Fitting a minibinder to an actinomycete glucanohydrolase

The surface this binder covers has a helix along one side, strands bearing hydrophobic side chains across the middle, and a rim of loops rich in aspartate. It belongs to 1,4-alpha-D-glucan glucanohydrolase, a starch-cleaving enzyme from Actinomycetes. The minibinder, 86 residues long, lays its second and third helices across it.

The target's sequence is: MASVIANMVGFHNSVGGTSVTDWWDNGNDAIAFGRGDKGYLILNDEGSALSGRSFHTSLPAGVYCDVFHGDYSPGGCTGPTYTVDSSGWFRADVAPQDGLALHAGAKVS

The starting binder is: MKKFLEKRIDALRNSNFKNYELQLVMFVMVDELAKAAVDKPEEVRERVKKILHNILITRFGIKSVKDREEVEELFDEYLEELEEEQ

Backbone model:
Amino acid sequence: MASVIANMVGFHNSVGGTSVTDWWDNGNDAIAFGRGDKGYLILNDEGSALSGRSFHTSLPAGVYCDVFHGDYSPGGCTGPTYTVDSSGWFRADVAPQDGLALHAGAKVS
Amino acid sequence: MKKFLEKRIDALRNSNFKNYELQLVMFVMVDELAKAAVDKPEEVRERVKKILHNILITRFGIKSVKDREEVEELFDEYLEELEEEQ
């Protein structure tokens, strides 16, 4: 609990000064959006998972730690990682009542 | 406008240390979601507020009725401020 709080403060710090981009919602209780080239946040309040869904971002290509479910340190993530391709896309499963957060400060490659 | 939440975060640091972390994440999440929702239709903004409220309960453990009401109140107040800045 305490680490996910600190991690979201880290997300907030990383995205400071950027505009909201790349909005998505499922027409119901799931949303996602980016903060320029610095972050992307997904929140799924549905009773079922978002399964194998592709999300478009403005993030640079590379591998990011999901700071909703783990910590970043230089050289690695303690939790899941996601790879953003050269076109800004990544694919994810997002559990019910859960989320996913990527940001420039938690990029491992 | 980004100073709005910074002032409230500073006030929290002086008020109650055992609630500090929960209040901090509440303000951070309100800031991110209100900024994302401000240019959306009212129906979408209400869903974002509901999603925020439920995620704070499930992922961050905010269980107090008072704290949950504060989240919705803060979200509405911050949306009004953001609308004035547009």

The binder's second helix runs from the target's I5, past H12, to F33 and W23. Its third helix returns over the target's I31 and L43 toward D98 and F68. Each candidate makes several replacements in the running best, which is initially this design. All structures and outcomes here come from computation, with nothing measured by experiment.

If D31N+E32P+I51R+F60M goes ahead, the running best is predicted to remain the far better binder. The candidate finds no reliable placement. Proline probably distorts the second helix while removing E32's salt bridge to the target's R35, and arginine puts a long, charged chain where I51 rests against the target's I31 and L43.

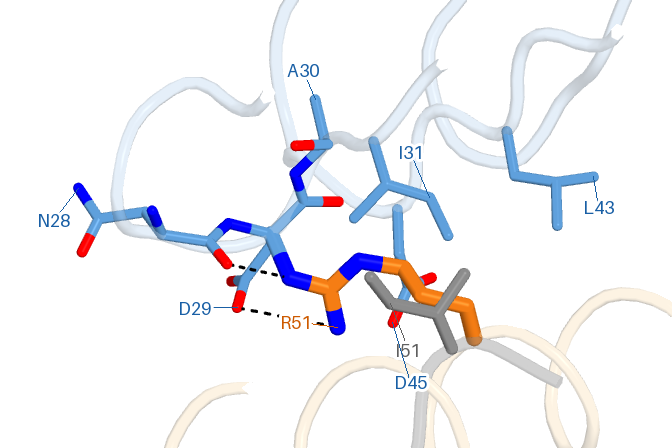
I51R, with the old side chain in gray, the new one in orange, and target residues including D29, I31, L43 and D45 in blue. Only one of the repeated predictions is pictured each time, with dashes for its possible hydrogen bonds; only those that persist from model to model count as bonds in the text.

In the event of E21A+V28A+R59H, predicted affinity increases. On the third helix, H59 trades arginine's salt bridge with the target's D98 for a hydrogen bond, stays against F68, and bonds to the backbone of Q97 instead of F68. On the second, A21 only grazes the target's I5, while A28 keeps the target's H12 and leaves V9 to the binder's V25. Smaller side chains may let the helices settle better, though no replacement can be credited alone. This becomes the running best.

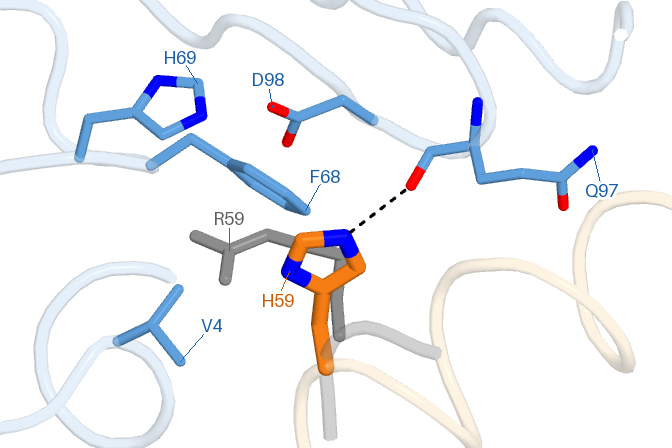
R59H beside the target's F68, Q97 and D98.

Modeling suggests that with R47S+L56W+F60I the binder loses much of its affinity. No dependable complex emerges. In the running best, F60 lies against the target's V4, I5 and M8, a hydrophobic patch that isoleucine may cover poorly. Tryptophan also adds bulk at position 56, which has no lasting target contact.

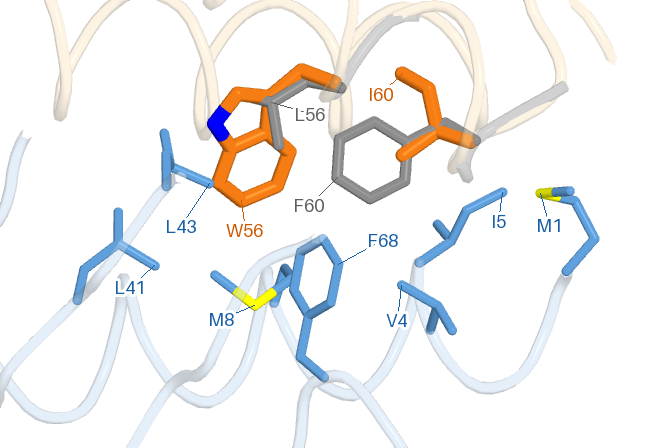
F60I and L56W near the target's V4, I5, M8 and F68.

Candidate D31S+K50Y+H59W is modeled as a weaker binder. W59 spreads onto the target's L43 and G99 but gives up the hydrogen bond to D98. Y50 touches the target's D29 without lysine's salt bridge, and S31 hardly reaches the target's H12. The extra packing apparently fails to repay these losses.

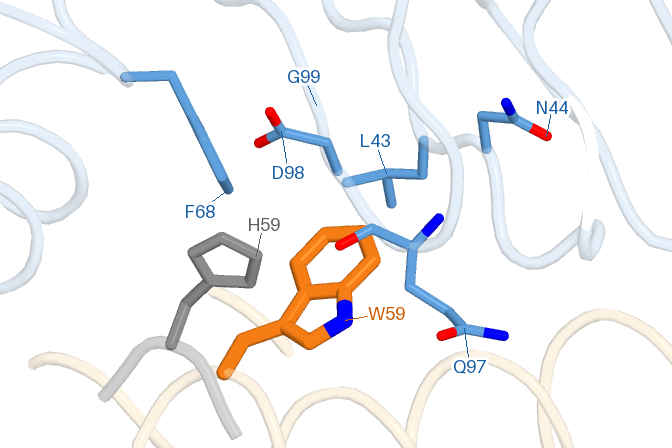
H59W among the target's L43, F68, Q97, D98 and G99.

If D31H+R47S+I55Y is adopted, the running best is expected to stay far ahead. H31 still meets the target's H12, and S47 bonds to the target's backbone at N28 instead of G27. Y55 keeps the target's L43 and adds F68, while the binder's H59 loses its bond to D98. The rigid ring may crowd that corner, but these modest shifts hardly explain so large a drop.

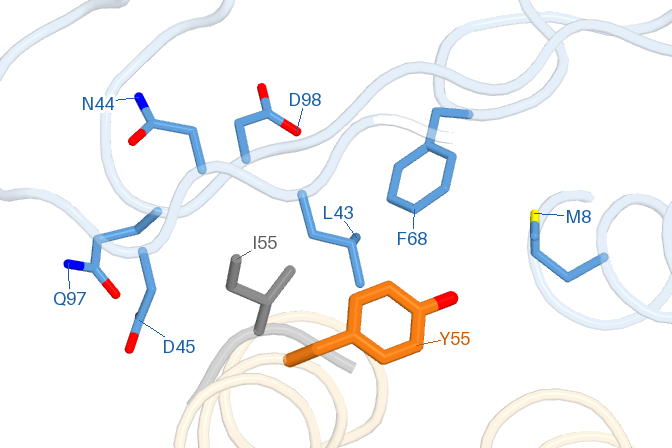
I55Y near the target's L43, F68 and D98.

With L22E+A36R+V44A+L56I, predicted affinity falls sharply, and the binder's position becomes uncertain. In the running best, A36 and V44 both lean on the target's W23, so arginine may overfill one space as alanine empties the other. Glutamate also brings a charge to where L22 meets the target's hydrophobic I5.

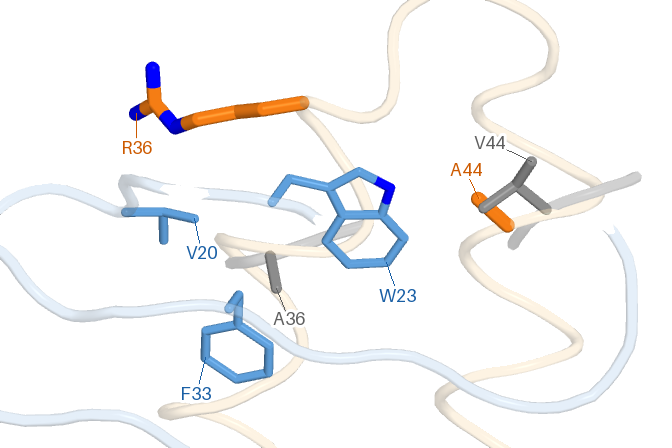
A36R and V44A, laid onto the earlier design's pose, beside the target's V20, W23 and F33.

Modeling points to a large loss of affinity upon K35I+A36S+R47Y+I55V. Some changes look helpful: I35 removes a positive charge beside the target's R35, and Y47 lies along the target's G27 and N28, exchanging a backbone hydrogen bond for one to D25. V55 retains the target's L43. However, S36 loses the target's W23, and serine may be too polar for that aromatic spot. The contacts explain this result only partly.

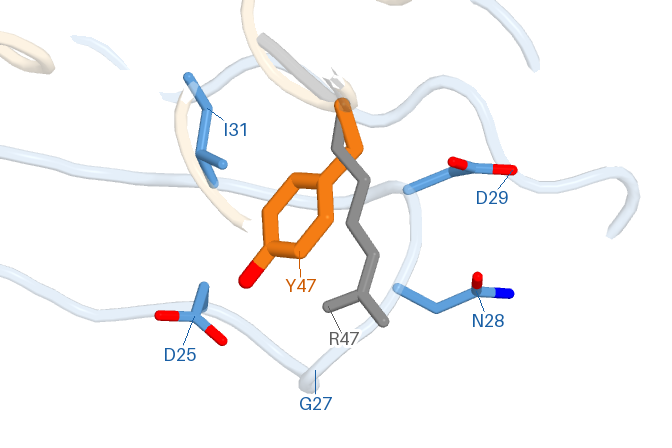
R47Y alongside the target's D25, G27, N28 and I31.

Candidate A21S+V25N+R47F is computed to be a poorer binder. S21 only brushes the target's I5, as alanine does. N25 hydrogen bonds to the backbone of the target's helix, but puts a polar group where valine meets the hydrophobic I5 and V9. F47 rests on the target's G27 and N28 without arginine's backbone bond. Elsewhere, the binder's L33 and A36 lose the target's F33 and W23 respectively, which may outweigh the new bonds.

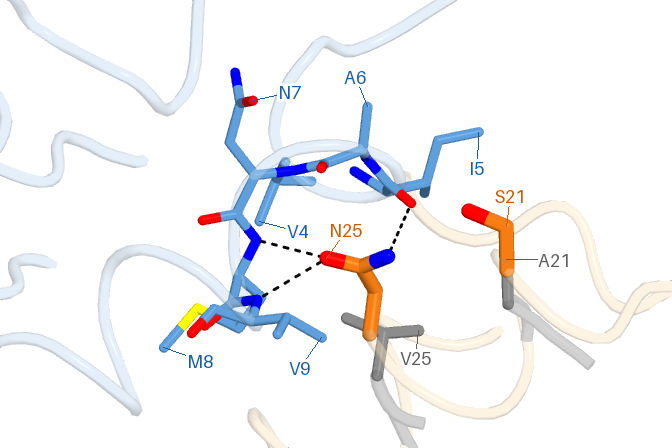
V25N and A21S beside the target's helix from V4 to V9.

If A28L+L33F+A36E goes ahead, the running best is predicted to bind far better. The candidate has no settled position. Each replacement enlarges a side chain on the second helix's contact face, opposite the target's H12, L43, F33 or W23. Together they may hold that helix off the surface.

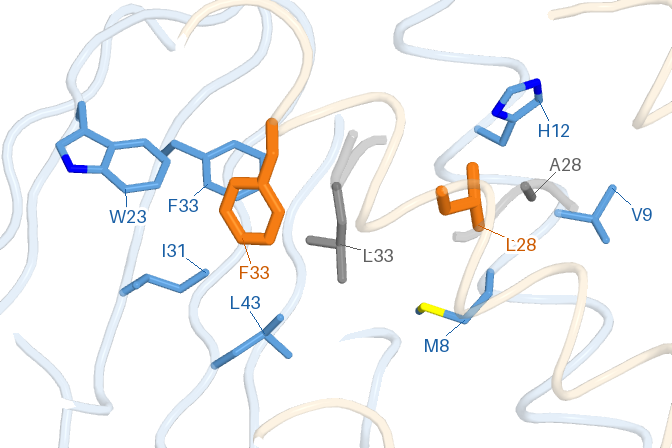
L33F and A28L near the target's V9, H12, F33 and L43.

In the event of V25Y+N54K+H59V, affinity is expected to drop steeply. K54 swaps a hydrogen bond with the target's D45 for a salt bridge, and Y25 keeps the target's I5 while shifting from V9 to M8. But V59 keeps none of histidine's hold on the target's F68, Q97 and D98, and the binder's L33 comes away from the target's F33 and L43. One salt bridge probably cannot make up for loosening both helices.

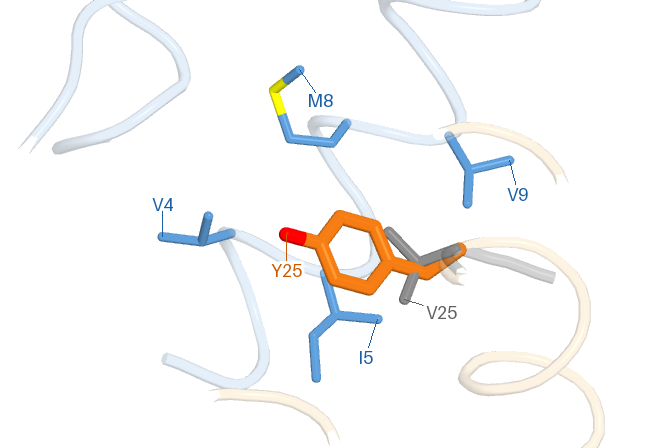
V25Y beside the target's V4, I5, M8 and V9.

Modeling suggests that A28L+R47P+K50R+I55V costs the binder much of its affinity. No trustworthy arrangement results. Proline is a likely contributor, since it disrupts helices and cannot make R47's hydrogen bond to the target's G27. Leucine may crowd the target's H12, and valine offers less to the target's L43.

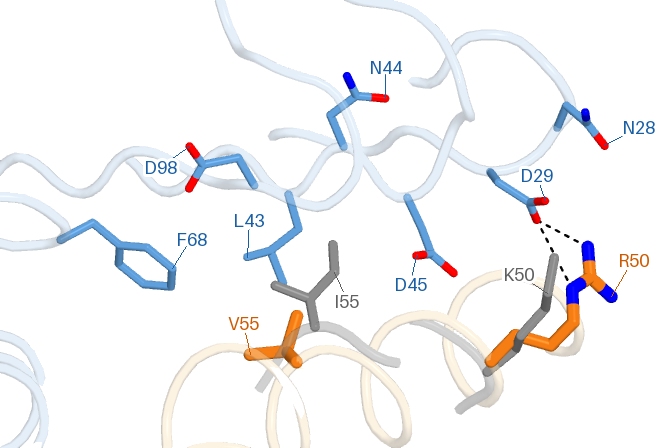
I55V and K50R near the target's D29, L43, D45 and D98.

Candidate L33D+A36E+I55M is predicted to be a severely compromised binder, with no clear docking position. In the running best, L33 and A36 between them cover the target's W23, F33 and L43, and burying two negative charges there is probably costly. Whatever methionine does in place of I55, which rests on the target's L43, cannot be separated out.

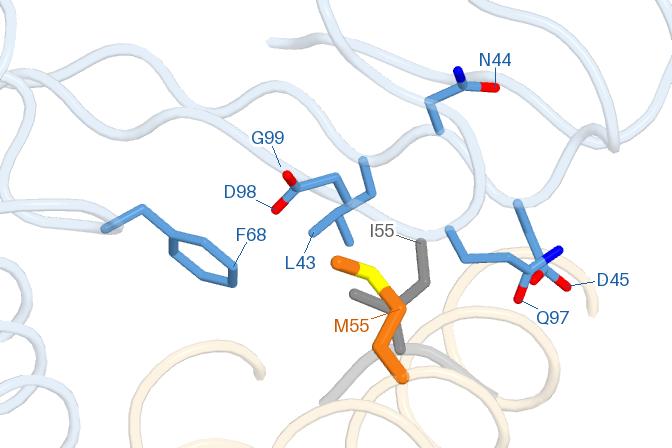
I55M near the target's L43, D45, Q97 and D98.

If L22M+L24V+L33F+K40E is adopted, the running best is expected to keep a wide lead. The candidate cannot be placed with confidence. Positions 22 and 24 stay hydrophobic near the target's I5 and V9, while E40 reverses a charge beside the target's W23. Phenylalanine may be too bulky for leucine's place over the target's strands, though the cause remains open.

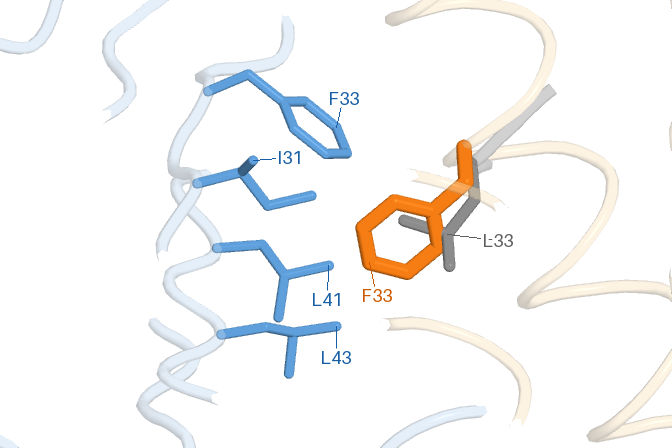
L33F beside the target's I31, F33, L41 and L43.

With V25A+L33F+A36V+K40R, computed affinity decreases greatly. The binder's new F33 keeps the target's L43 but misses the target's F33. V36 adds the target's V20, and R40 stays on the target's W23. Meanwhile, A25 loses the target's V9, and E32 leaves the target's F11. This fits the idea that extra bulk at positions 33 and 36 unseats the second helix.

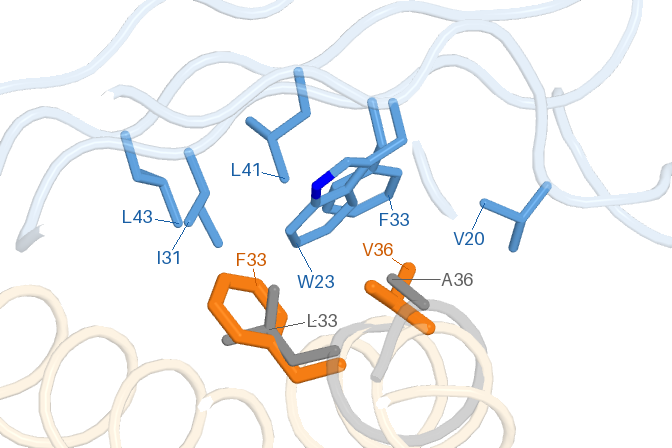
A36V and L33F near the target's V20, W23, F33 and L43.

Modeling indicates a heavy loss of affinity upon L33M+R47H+L56V+F60D, with no convincing complex. Aspartate replaces F60's ring with a small, charged group facing the target's V4, I5 and M8, an evident chemical mismatch. Changing L33 over the target's strands and R47 at its G27 loop may add to the damage.

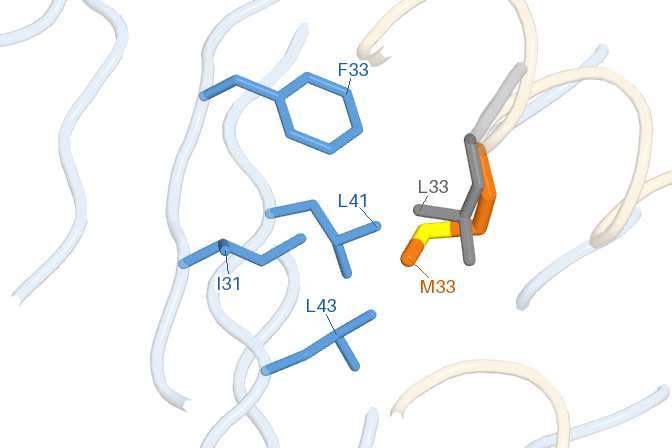
L33M beside the target's I31, F33, L41 and L43.

Candidate D31K+H53L+I55M+T58K is modeled as an improved binder. Where I55 touches only the target's L43, the longer, flexible M55 also reaches N44, D45, Q97 and D98. K58 meets the target's Q97, which threonine misses in the running best. K31 still rests on the target's H12, and position 53 stays out of contact. The binder's F60 regains the target's F68, although H59 loses its hydrogen bond to the target's D98. Broader packing along the third helix plausibly explains the gain, but the credit belongs to the set. All four replacements join the running best.

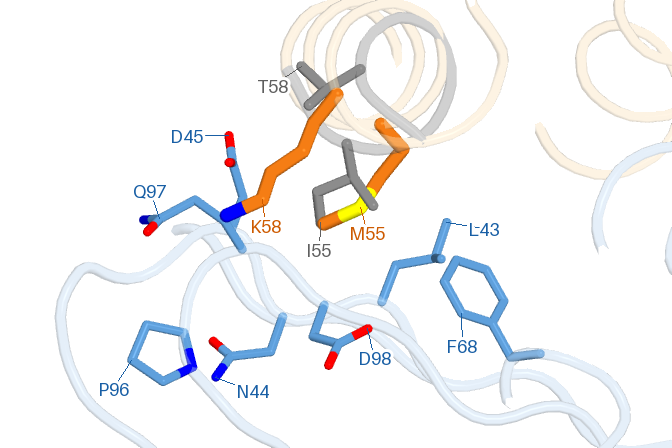
I55M and T58K among the target's L43, N44, D45, Q97 and D98.

If N19S+V30T+A36G goes ahead, the running best is predicted to be roughly matched, and it stays in place. Positions 19 and 30 make no lasting target contact before or after. G36 only skims the target's V20, W23 and F33, so alanine's packing there seems dispensable.

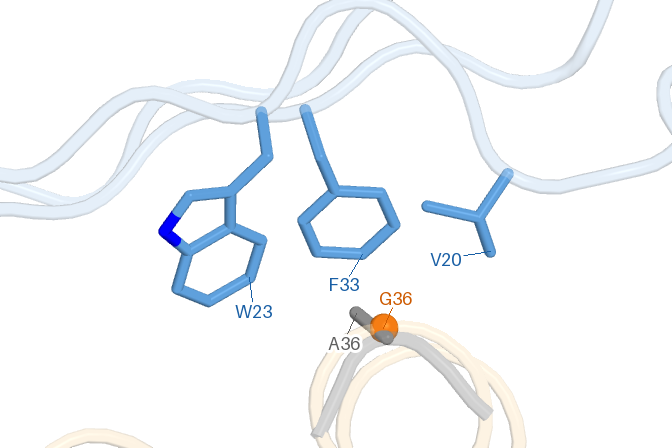
A36G beside the target's V20, W23 and F33.

In the event of A28V+A36G+R47L+F60L, predicted affinity decreases. V28 adds the target's M8, and G36 again makes only light contact. L47 lies on the target's N28 and D29 without arginine's backbone hydrogen bond, and L60 keeps the target's I5 but loses V4, M8 and F68. Since the previous candidate tolerates glycine, the losses at positions 47 and 60 are likelier causes.

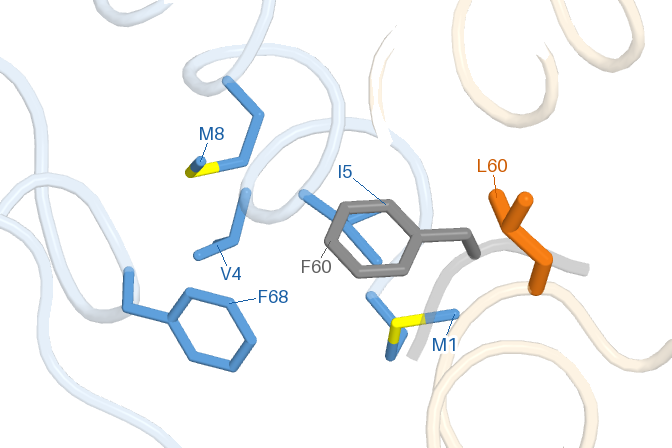
F60L near the target's V4, I5, M8 and F68.

Modeling suggests that upon S15G+V25G+K66R the binder retains about the same affinity. Positions 15 and 66 have no stable contact with the target in either form. G25 only grazes the target's I5 and V9, where valine sits firmly, and F60 slips off the target's F68. Those contacts appear to matter little here. The running best is unchanged.

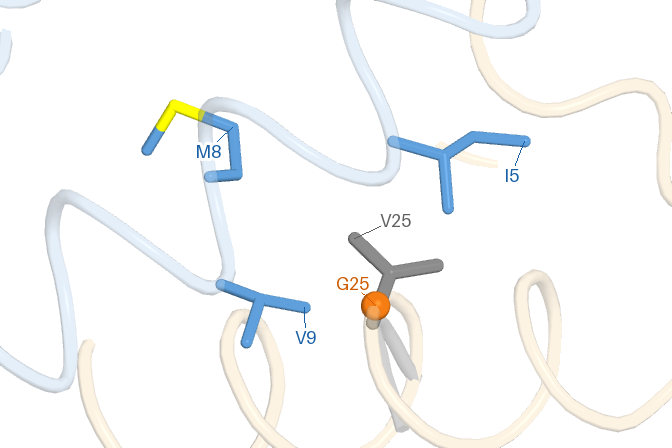
V25G beside the target's I5, M8 and V9.

The best design overall carries E21A+V28A+R59H together with D31K+H53L+I55M+T58K. It is predicted to bind better than the start, with a confidently modeled interface.

Its sequence is: MKKFLEKRIDALRNSNFKNYALQLVMFAMVKELAKAAVDKPEEVRERVKKILLNMLIKHFGIKSVKDREEVEELFDEYLEELEEEQ

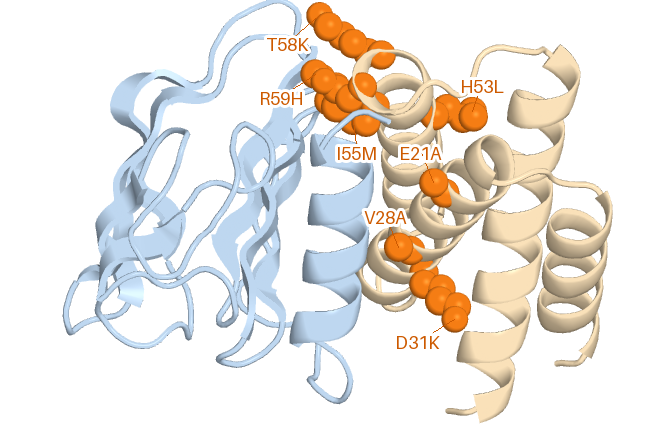
The final complex, with the target in pale blue, the binder in pale orange, and side chains that differ from the start as orange spheres.

The predictions favor a closely fitted hydrophobic center. On the binder, that means leucine at 33 over the target's F33 and L43, isoleucine at 51 over the target's I31 and L43, and phenylalanine at 60 against the target's V4, I5 and M8. Position 36 does best as alanine or glycine beside the target's W23. Small side chains also suit the stretch facing the target's helix, with alanine at 28 and valine or glycine at 25.

Around the target's Q97 and D98, the favored combination is a flexible methionine at 55, lysine at 58 and histidine at 59. At the rim, the best design keeps polar partners: E32 for the target's H12 and R35, R47 for its loop backbone, K50 for its D29 and N54 for its D45. Because the replacements come in groups, these preferences are inferences. The predictions argue against prolines within the contact helices, charges on the hydrophobic patches, and added bulk on the second helix's contact face.